# Refining a nanobody against a bacterial response regulator

Target, a response regulator from Pseudomonadota (possibly one domain): MPDLLRGRTVLVVEDEYYLADDLRRGLEAAGAVVLGPAASLADGLRLIGDGRSPDLAVLDVNLRDVTVYELAEALMARGIPFVFATGYDAARIPERFEAVPKLLKPFEMGALTAALEALAARG

Starting nanobody: QLQLVESGGGLVQAGGSMRLSCAASGFSEDDWVGWHRQAPGKQRELVAKILLDLADADDSVKGRFTISRDNTKNTVYLQMNSLKVEDTAVYYCAALPLSNGMFTLYWGQGTQVTVSS

This is the structural model for those sequences.
Amino acid sequence: MPDLLRGRTVLVVEDEYYLADDLRRGLEAAGAVVLGPAASLADGLRLIGDGRSPDLAVLDVNLRDVTVYELAEALMARGIPFVFATGYDAARIPERFEAVPKLLKPFEMGALTAALEALAARG
Amino acid sequence: QLQLVESGGGLVQAGGSMRLSCAASGFSEDDWVGWHRQAPGKQRELVAKILLDLADADDSVKGRFTISRDNTKNTVYLQMNSLKVEDTAVYYCAALPLSNGMFTLYWGQGTQVTVSS
């Protein structure tokens, strides 16, 4: 199989340090370049500012006391594929994101890389 | 219903060959499928994966292990050649259905492969 993630830039937005570090290491082991991890919505928005365009993204739905939906809308507007990482409350994700893949926490790194590979193969 | 059933494991001598099968009931031919293994005292590791017609094997088994899919039987195979004692493990099939919006990795129960010297 071609390394579908090799050389691809993946934005990671996750406010929990150990999970963010696990995501970064797992994606780098798959050959991706990690943008971030960003621990907040504001930092995530800053990282994609002014024409910076990751190939893919992983977005934790809940970032302390805000949701990630403003960033998700920005990625959709730019045509950048992404997955949500979400807890038990996946059913409360707005209908406008219905087509966005959702990984229910806790998930194995293999599930994340498979989901991102599937998005990359369809792009 | 979504179900993965592995078969084909058993005892084989070093240098031998074996083919594992994963019957992937309820999954589509477009779904991601991976073969994993877990040796005693070790973490489970991915050894080969297939997505659509794109197949790959981990560097540690590349050239010896080949994953393939039979779309007519909804079955994924792992062909293992030139087996070594260190290939001894329980082998698991895992699949990620891509069509339902909630990406959950499904696992089979595993099949034991034992390579004797």

The target site spans an alanine-rich helix (Gly110 to Arg122), the strand around Lys102 and the N-terminus. Both chains are numbered sequentially, without an antibody scheme.

All structures and binding outcomes here are computed, and none has been tested experimentally. Each variant mutates the parent sequence, meaning the best nanobody so far. Contacts run from a nanobody residue to target residues.

## Variant 1

Problem: Phe103 packs against target Pro101, Leu103 and Ala115, Leu105 meets Ala111, and Ile50 has no steady partner. Should I50Y, F103M and L105G improve binding?

Solution: No, expect a decline. The complex cannot be modeled confidently, perhaps because CDR3 loses hydrophobic bulk.

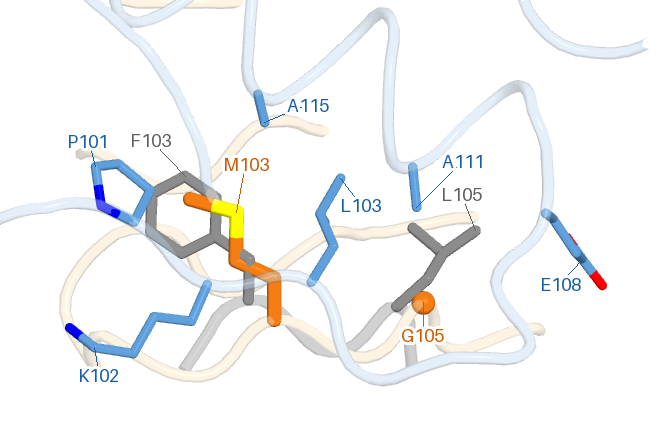
F103M and L105G, with old side chains gray, new ones orange, and target residues including Pro101 and Ala111 blue. Throughout, dashed lines are the polar contacts of just the one model drawn; the discussion ignores those that don't recur across predictions.

## Variant 2

Problem: Trp32 touches target Ala114 and hydrogen-bonds to Glu117, while Ala55 and Asp56 border target Met1. How does W32F, A55F, D56W compare with the parent sequence?

Solution: Its predicted affinity falls short, with no reliable pose. Phenylalanine cannot donate tryptophan's hydrogen bond, which may contribute.

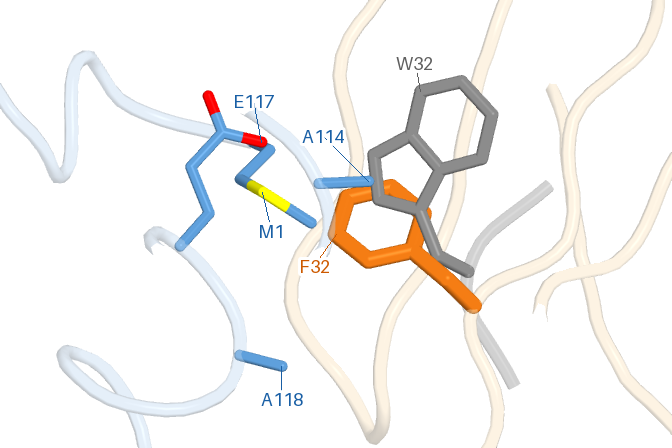
W32F beside target Ala114 and Glu117.

## Variant 3

Problem: Leu96 and Leu105 cover the target's helix alanines, and Met102 touches target Ala90, Lys102 and Leu104. How does binding shift with L96M, M102E and L105N?

Solution: Predicted binding shifts downward. The nanobody's placement is uncertain, but glutamate and asparagine probably suit these nonpolar contacts poorly.

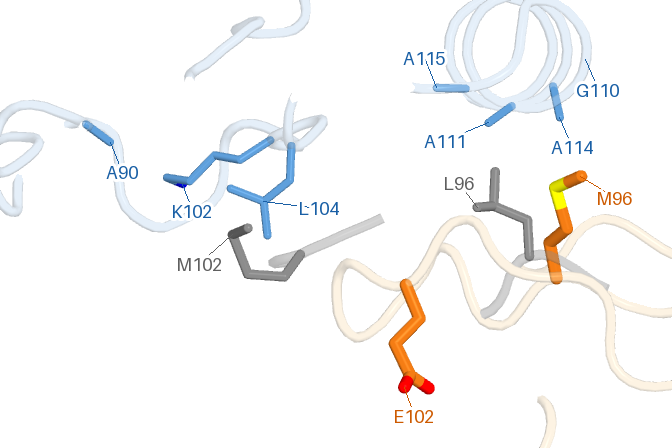
L96M and M102E with target Leu104, Ala114 and Ala115.

## Variant 4

Problem: Trp32 hydrogen-bonds to target Glu117, Lys49 forms a salt bridge with it, and Leu96 covers Ala114 and Ala115. Are W32K, K49F and L96Y a good idea?

Solution: A bad idea; predicted binding drops. No convincing complex emerges, possibly because both partners of target Glu117 are replaced.

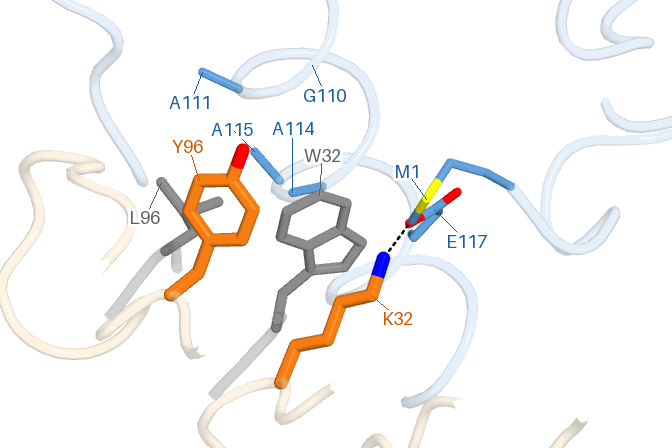
L96Y and W32K near target Ala114 and Glu117.

## Variant 5

Problem: Asp56 lies near the like-charged target Asp3, Leu96 covers Ala114 and Ala115, and Gly101 bonds to Lys102, backbone to backbone. What do D56F, L96I and G101E do?

Solution: Nothing notable; the predicted interaction holds, and the parent sequence stays. Phe56 covers target Met1 to Asp3, but Ile96 loses Ala115 and Glu101 approaches Glu98, perhaps trading one repulsion for another.

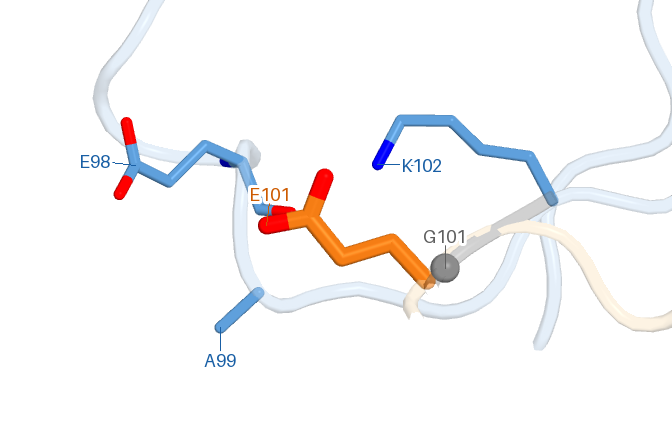
G101E with target Glu98, Ala99 and Lys102.

## Variant 6

Problem: Asp56 touches target Met1, Leu96 covers Ala114 and Ala115, and Leu98 meets Ala118. Should we expect improvement from D56N, L96I and L98T?

Solution: No, a decline is expected. Without a dependable pose, poorer packing against the helix is only a guess.

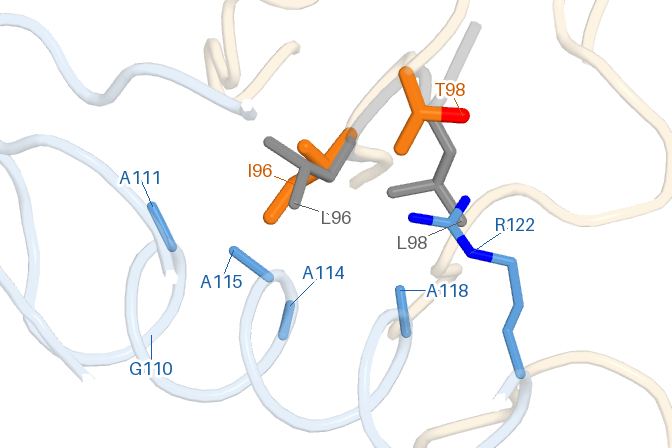
L96I and L98T along target Ala114, Ala115 and Ala118.

## Variant 7

Problem: Leu54 touches target Pro2 and Leu4, Ala55 grazes Met1, and Phe103 sits between strand and helix. How does L54M, A55D, F103R compare?

Solution: It is predicted to trail the parent sequence and cannot be placed reliably. Burying arginine's charge among nonpolar residues is a plausible cost.

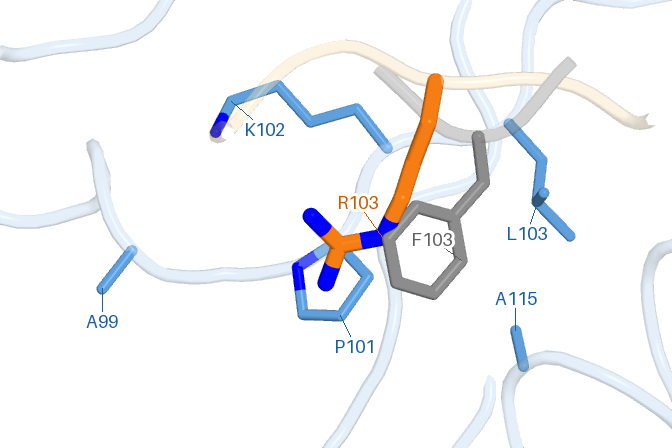
F103R among target Pro101, Leu103 and Ala115.

## Variant 8

Problem: Leu51 rests on target Glu117 and Ala118, Ala55 grazes Met1, and Leu105 meets Ala111. Does binding shift with L51V, A55T and L105Y?

Solution: It shifts upward in the prediction, making this the parent sequence. Val51 touches target Ala118 and Ala121, Tyr105 spans Ala111 and Ala114, and Thr55 still only grazes Met1. Elsewhere, Leu52 reaches Ala121 and Asp30 gains a salt bridge with Arg122. Broader coverage of the helix may explain the gain.

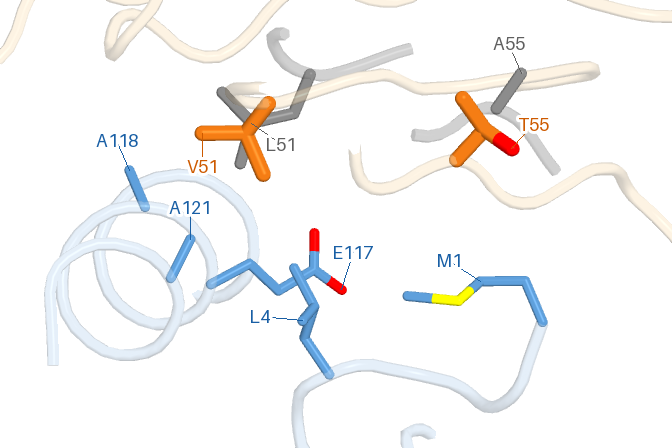
L51V and A55T with target Met1, Ala118 and Ala121.

## Variant 9

Problem: Val51 covers target Ala118 and Ala121, Ser99 skims Arg122, and Thr104 has no steady partner. V51I, S99R and T104S: good idea or bad?

Solution: Good idea; predicted affinity rises sharply, and all three carry forward. Ile51 keeps both alanines, while Arg99 and Ser104 make no lasting contact. Met102 gains target Leu103, and Phe103 gains Val83. Snugger packing may help, though the contacts hardly explain so large a gain.

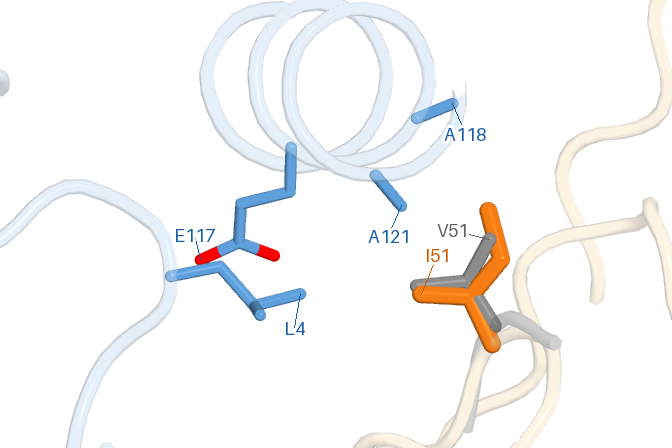
V51I facing target Ala118 and Ala121.

## Variant 10

Problem: Leu54 touches target Leu4, Asp56 touches Pro2, and Phe103 nestles among Val83, Pro101, Ala115 and Ala118. What do L54Y, D56S and F103D do to the interaction?

Solution: They are predicted to loosen it greatly. Tyr54 keeps target Leu4 and Ser56 bonds to Met1's backbone, but Asp103 touches only Leu104, and both backbone bonds to Lys102 vanish. The hydrophobic pocket probably rejects a carboxylate.

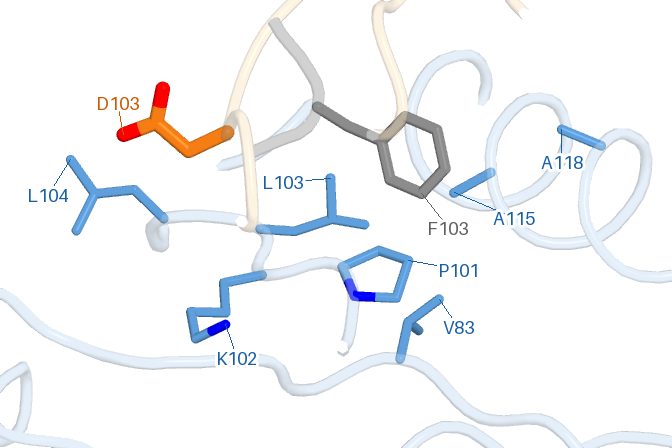
F103D with target Val83, Pro101, Lys102 and Leu104.

## Variant 11

Problem: Leu52 meets target Ala121, Thr55 grazes Met1, and Tyr105 covers Ala111. Should L52Y, T55F and Y105M improve the binder?

Solution: No, expect a decline. Tyr52 and Met105 keep those partners, and Phe55 finds none. Met102 loses target Leu103 and Phe103 loses Val83, suggesting that CDR3 sits less snugly.

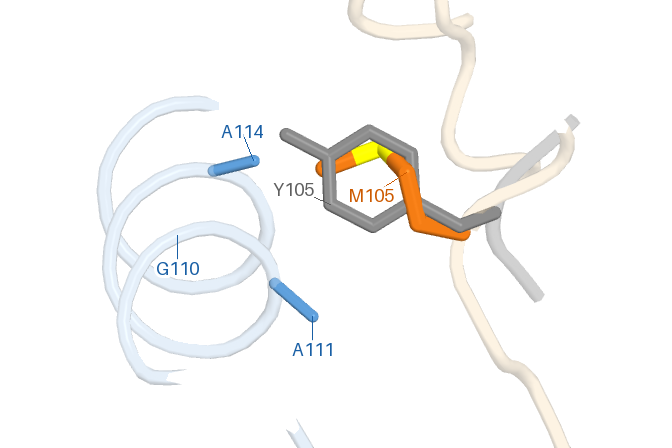
Y105M beside target Gly110, Ala111 and Ala114.

## Variant 12

Problem: Ile51 covers target Ala118 and Ala121, Asp56 lies by Pro2 and Asp3, and Tyr105 covers Ala111. How does I51R, D56R, Y105D compare?

Solution: Its predicted affinity falls far short, with no trustworthy pose. Placing charges against alanines probably outweighs any attraction of Arg56 to target Asp3.

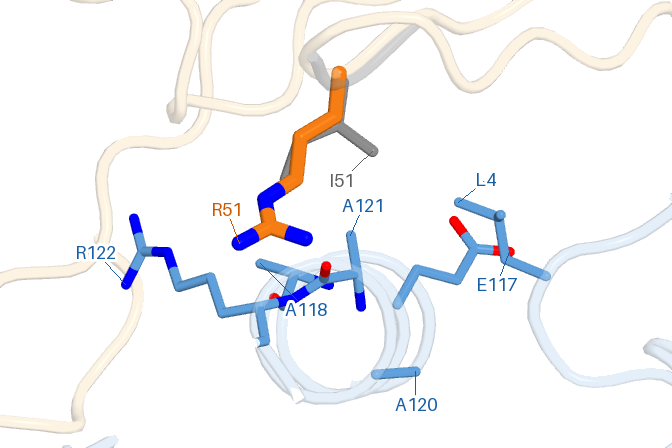
I51R, laid onto the earlier design's pose, near target Ala118 and Ala121.

## Variant 13

Problem: Trp32 bonds to target Glu117, Gly101 pairs with Lys102, and Phe103 fills the pocket by Val83. How does binding shift with W32S, G101E and F103S?

Solution: Predicted binding shifts steeply downward, and the geometry is uncertain. Two small serines likely cannot replace the surface buried by two aromatic side chains.

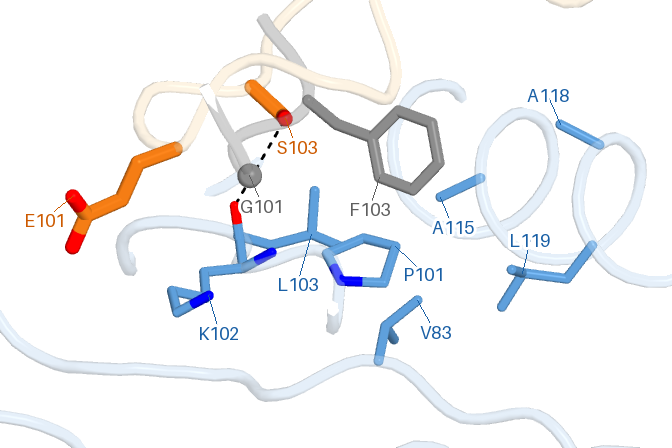
F103S and G101E with target Val83, Pro101 and Lys102.

## Variant 14

Problem: Leu52 touches target Ala121, Leu98 touches Pro101, and Phe103 reaches Val83 and Ala115. Are L52Y, L98I and F103V a good idea?

Solution: A bad idea; predicted binding drops. Tyr52 adds target Arg122 and Ile98 spreads along the helix, but Val103 loses Val83, Ala115 and Ala118. Extra contacts apparently fail to make up for the missing ring.

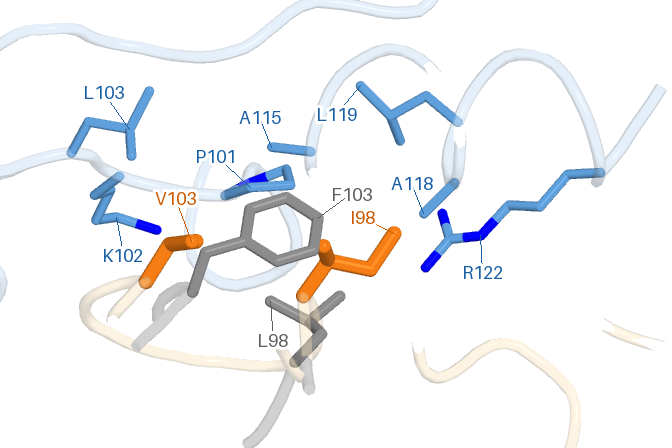
F103V and L98I among target Pro101, Ala115 and Leu119.

## Variant 15

Problem: Asp30 has a backbone hydrogen bond with target Arg122, Leu54 touches Leu4, and Phe103 occupies its pocket. What do D30Y, L54R and F103L do?

Solution: They loosen the modeled interaction. Tyr30 rests on target Arg122, Arg54 keeps Leu4, and Leu103 holds the strand but loses Val83 and the helix. Hydrophobicity alone may not satisfy this pocket.

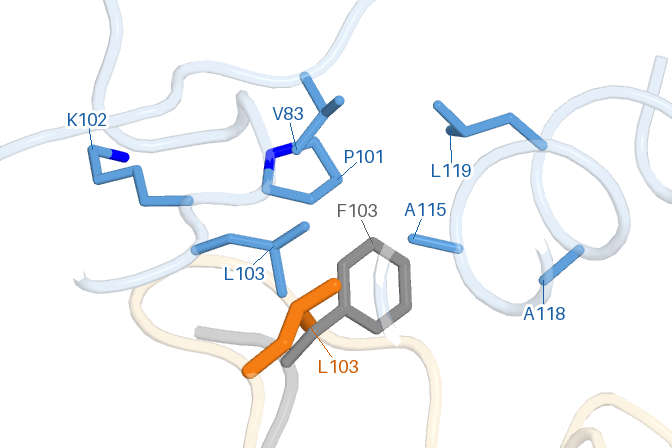
F103L with target Val83, Pro101 and Ala115.

## Variant 16

Problem: Ser28 and Pro97 lack steady contacts, while Met102 lies on target Lys102 and Leu103. Should we expect improvement from S28T, P97T and M102I?

Solution: Yes, a large improvement is expected, and this becomes the parent sequence. Ile102 packs against target Leu104, while neither threonine engages the target steadily. Tyr105 now touches target Glu108, and Trp107 hydrogen-bonds to it. Branched isoleucine may favor an extended backbone, and removing proline may let CDR3 settle, but no mutation can be credited alone.

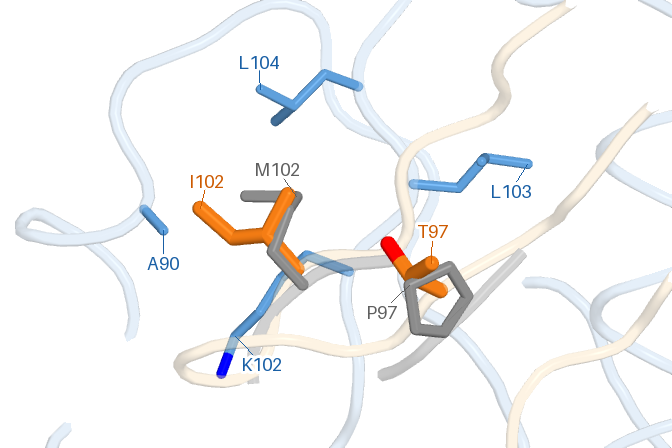
M102I and P97T with target Lys102, Leu103 and Leu104.

## Variant 17

Problem: Lys49 pairs with target Glu117, Ile51 covers Ala118 and Ala121, and Gly101 bonds to Lys102. How does K49L, I51M, G101F compare?

Solution: It is predicted to fall short. Leu49 turns to target Pro2 and Leu4, Met51 adds Arg122, and Phe101 adds Glu98 and Ala99. The lost salt bridge may be worth more than this packing.

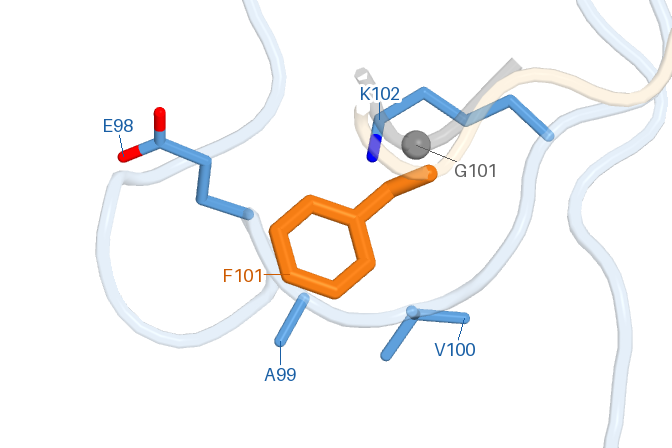
G101F near target Glu98, Ala99 and Lys102.

## Variant 18

Problem: Thr55 grazes target Met1, Gly101 bonds to Lys102, and Phe103 touches Val83, Pro101 and Ala115. Does binding shift with T55L, G101V and F103M?

Solution: Predicted binding shifts downward. Leu55 has no steady partner, Val101 adds target Ala99, and Met103 gains Leu103 and Leu119 but loses Val83. The backbone bonds survive, so a flexible chain may simply fill the pocket less well than a ring.

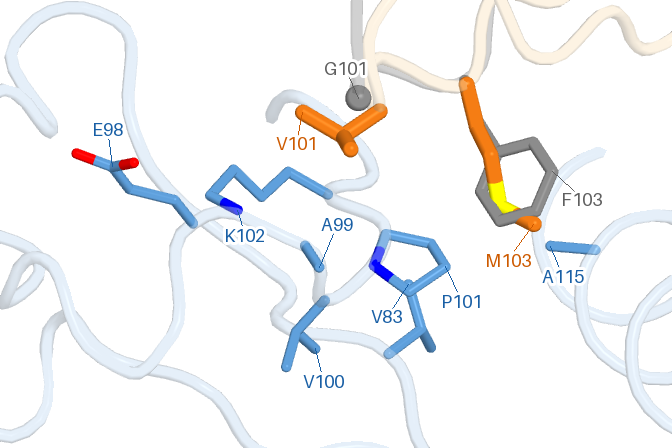
F103M and G101V with target Val83, Ala99 and Pro101.

## Variant 19

Problem: Ile51 covers target Ala118 and Ala121, Leu54 meets Leu4 and Ala121, and Tyr105 spans Glu108, Gly110 and Ala111. I51T, L54F and Y105F: good idea or bad?

Solution: Neither, really. Predicted binding holds steady, and the parent sequence stays. Thr51 makes only glancing contacts, but both phenylalanines keep their predecessors' partners, suggesting that the tyrosine hydroxyl is dispensable.

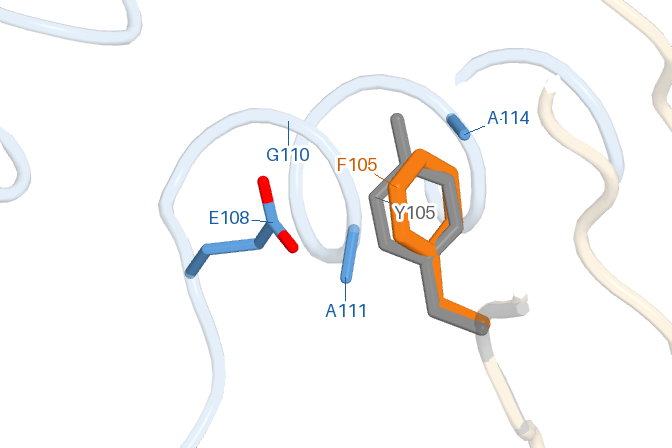
Y105F beside target Glu108, Gly110 and Ala111.

## What this target wants

The best design is variant 16, predicted to bind far better than the start. It carries S28T, L51I, A55T, P97T, S99R, M102I, T104S and L105Y.

Final sequence: QLQLVESGGGLVQAGGSMRLSCAASGFTEDDWVGWHRQAPGKQRELVAKIILDLTDADDSVKGRFTISRDNTKNTVYLQMNSLKVEDTAVYYCAALTLRNGIFSYYWGQGTQVTVSS

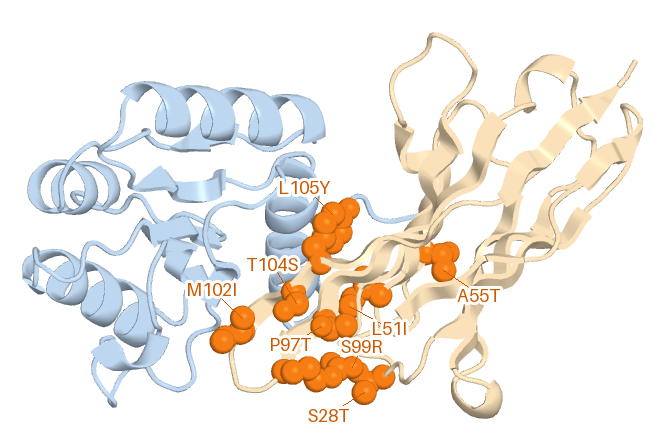
The final complex, with the target pale blue, the nanobody pale orange and side chains that differ from the start as orange spheres.

The predictions favor a CDR3 whose backbone pairs with target Lys102 through Gly101 and Phe103, with the phenylalanine ring seated among target Val83, Pro101 and Ala115. Beside it, Ile102 offers a nonpolar surface to target Leu104.

Along the helix, small alanines leave room for hydrophobic side chains at nanobody positions 51, 52, 54 and 96, although one variant tolerates threonine at 51. Position 105 appears to prefer an aromatic ring. Polar partners complete the interface: Trp32 and Lys49 for target Glu117, Asp30 for target Arg122, and Trp107 for target Glu108.

The predictions disfavor replacing nanobody Phe103, removing the partners of target Glu117, or putting charges against the alanine face. Because mutations always come in groups, these preferences are inferences, and extra contacts alone do not promise better predicted binding.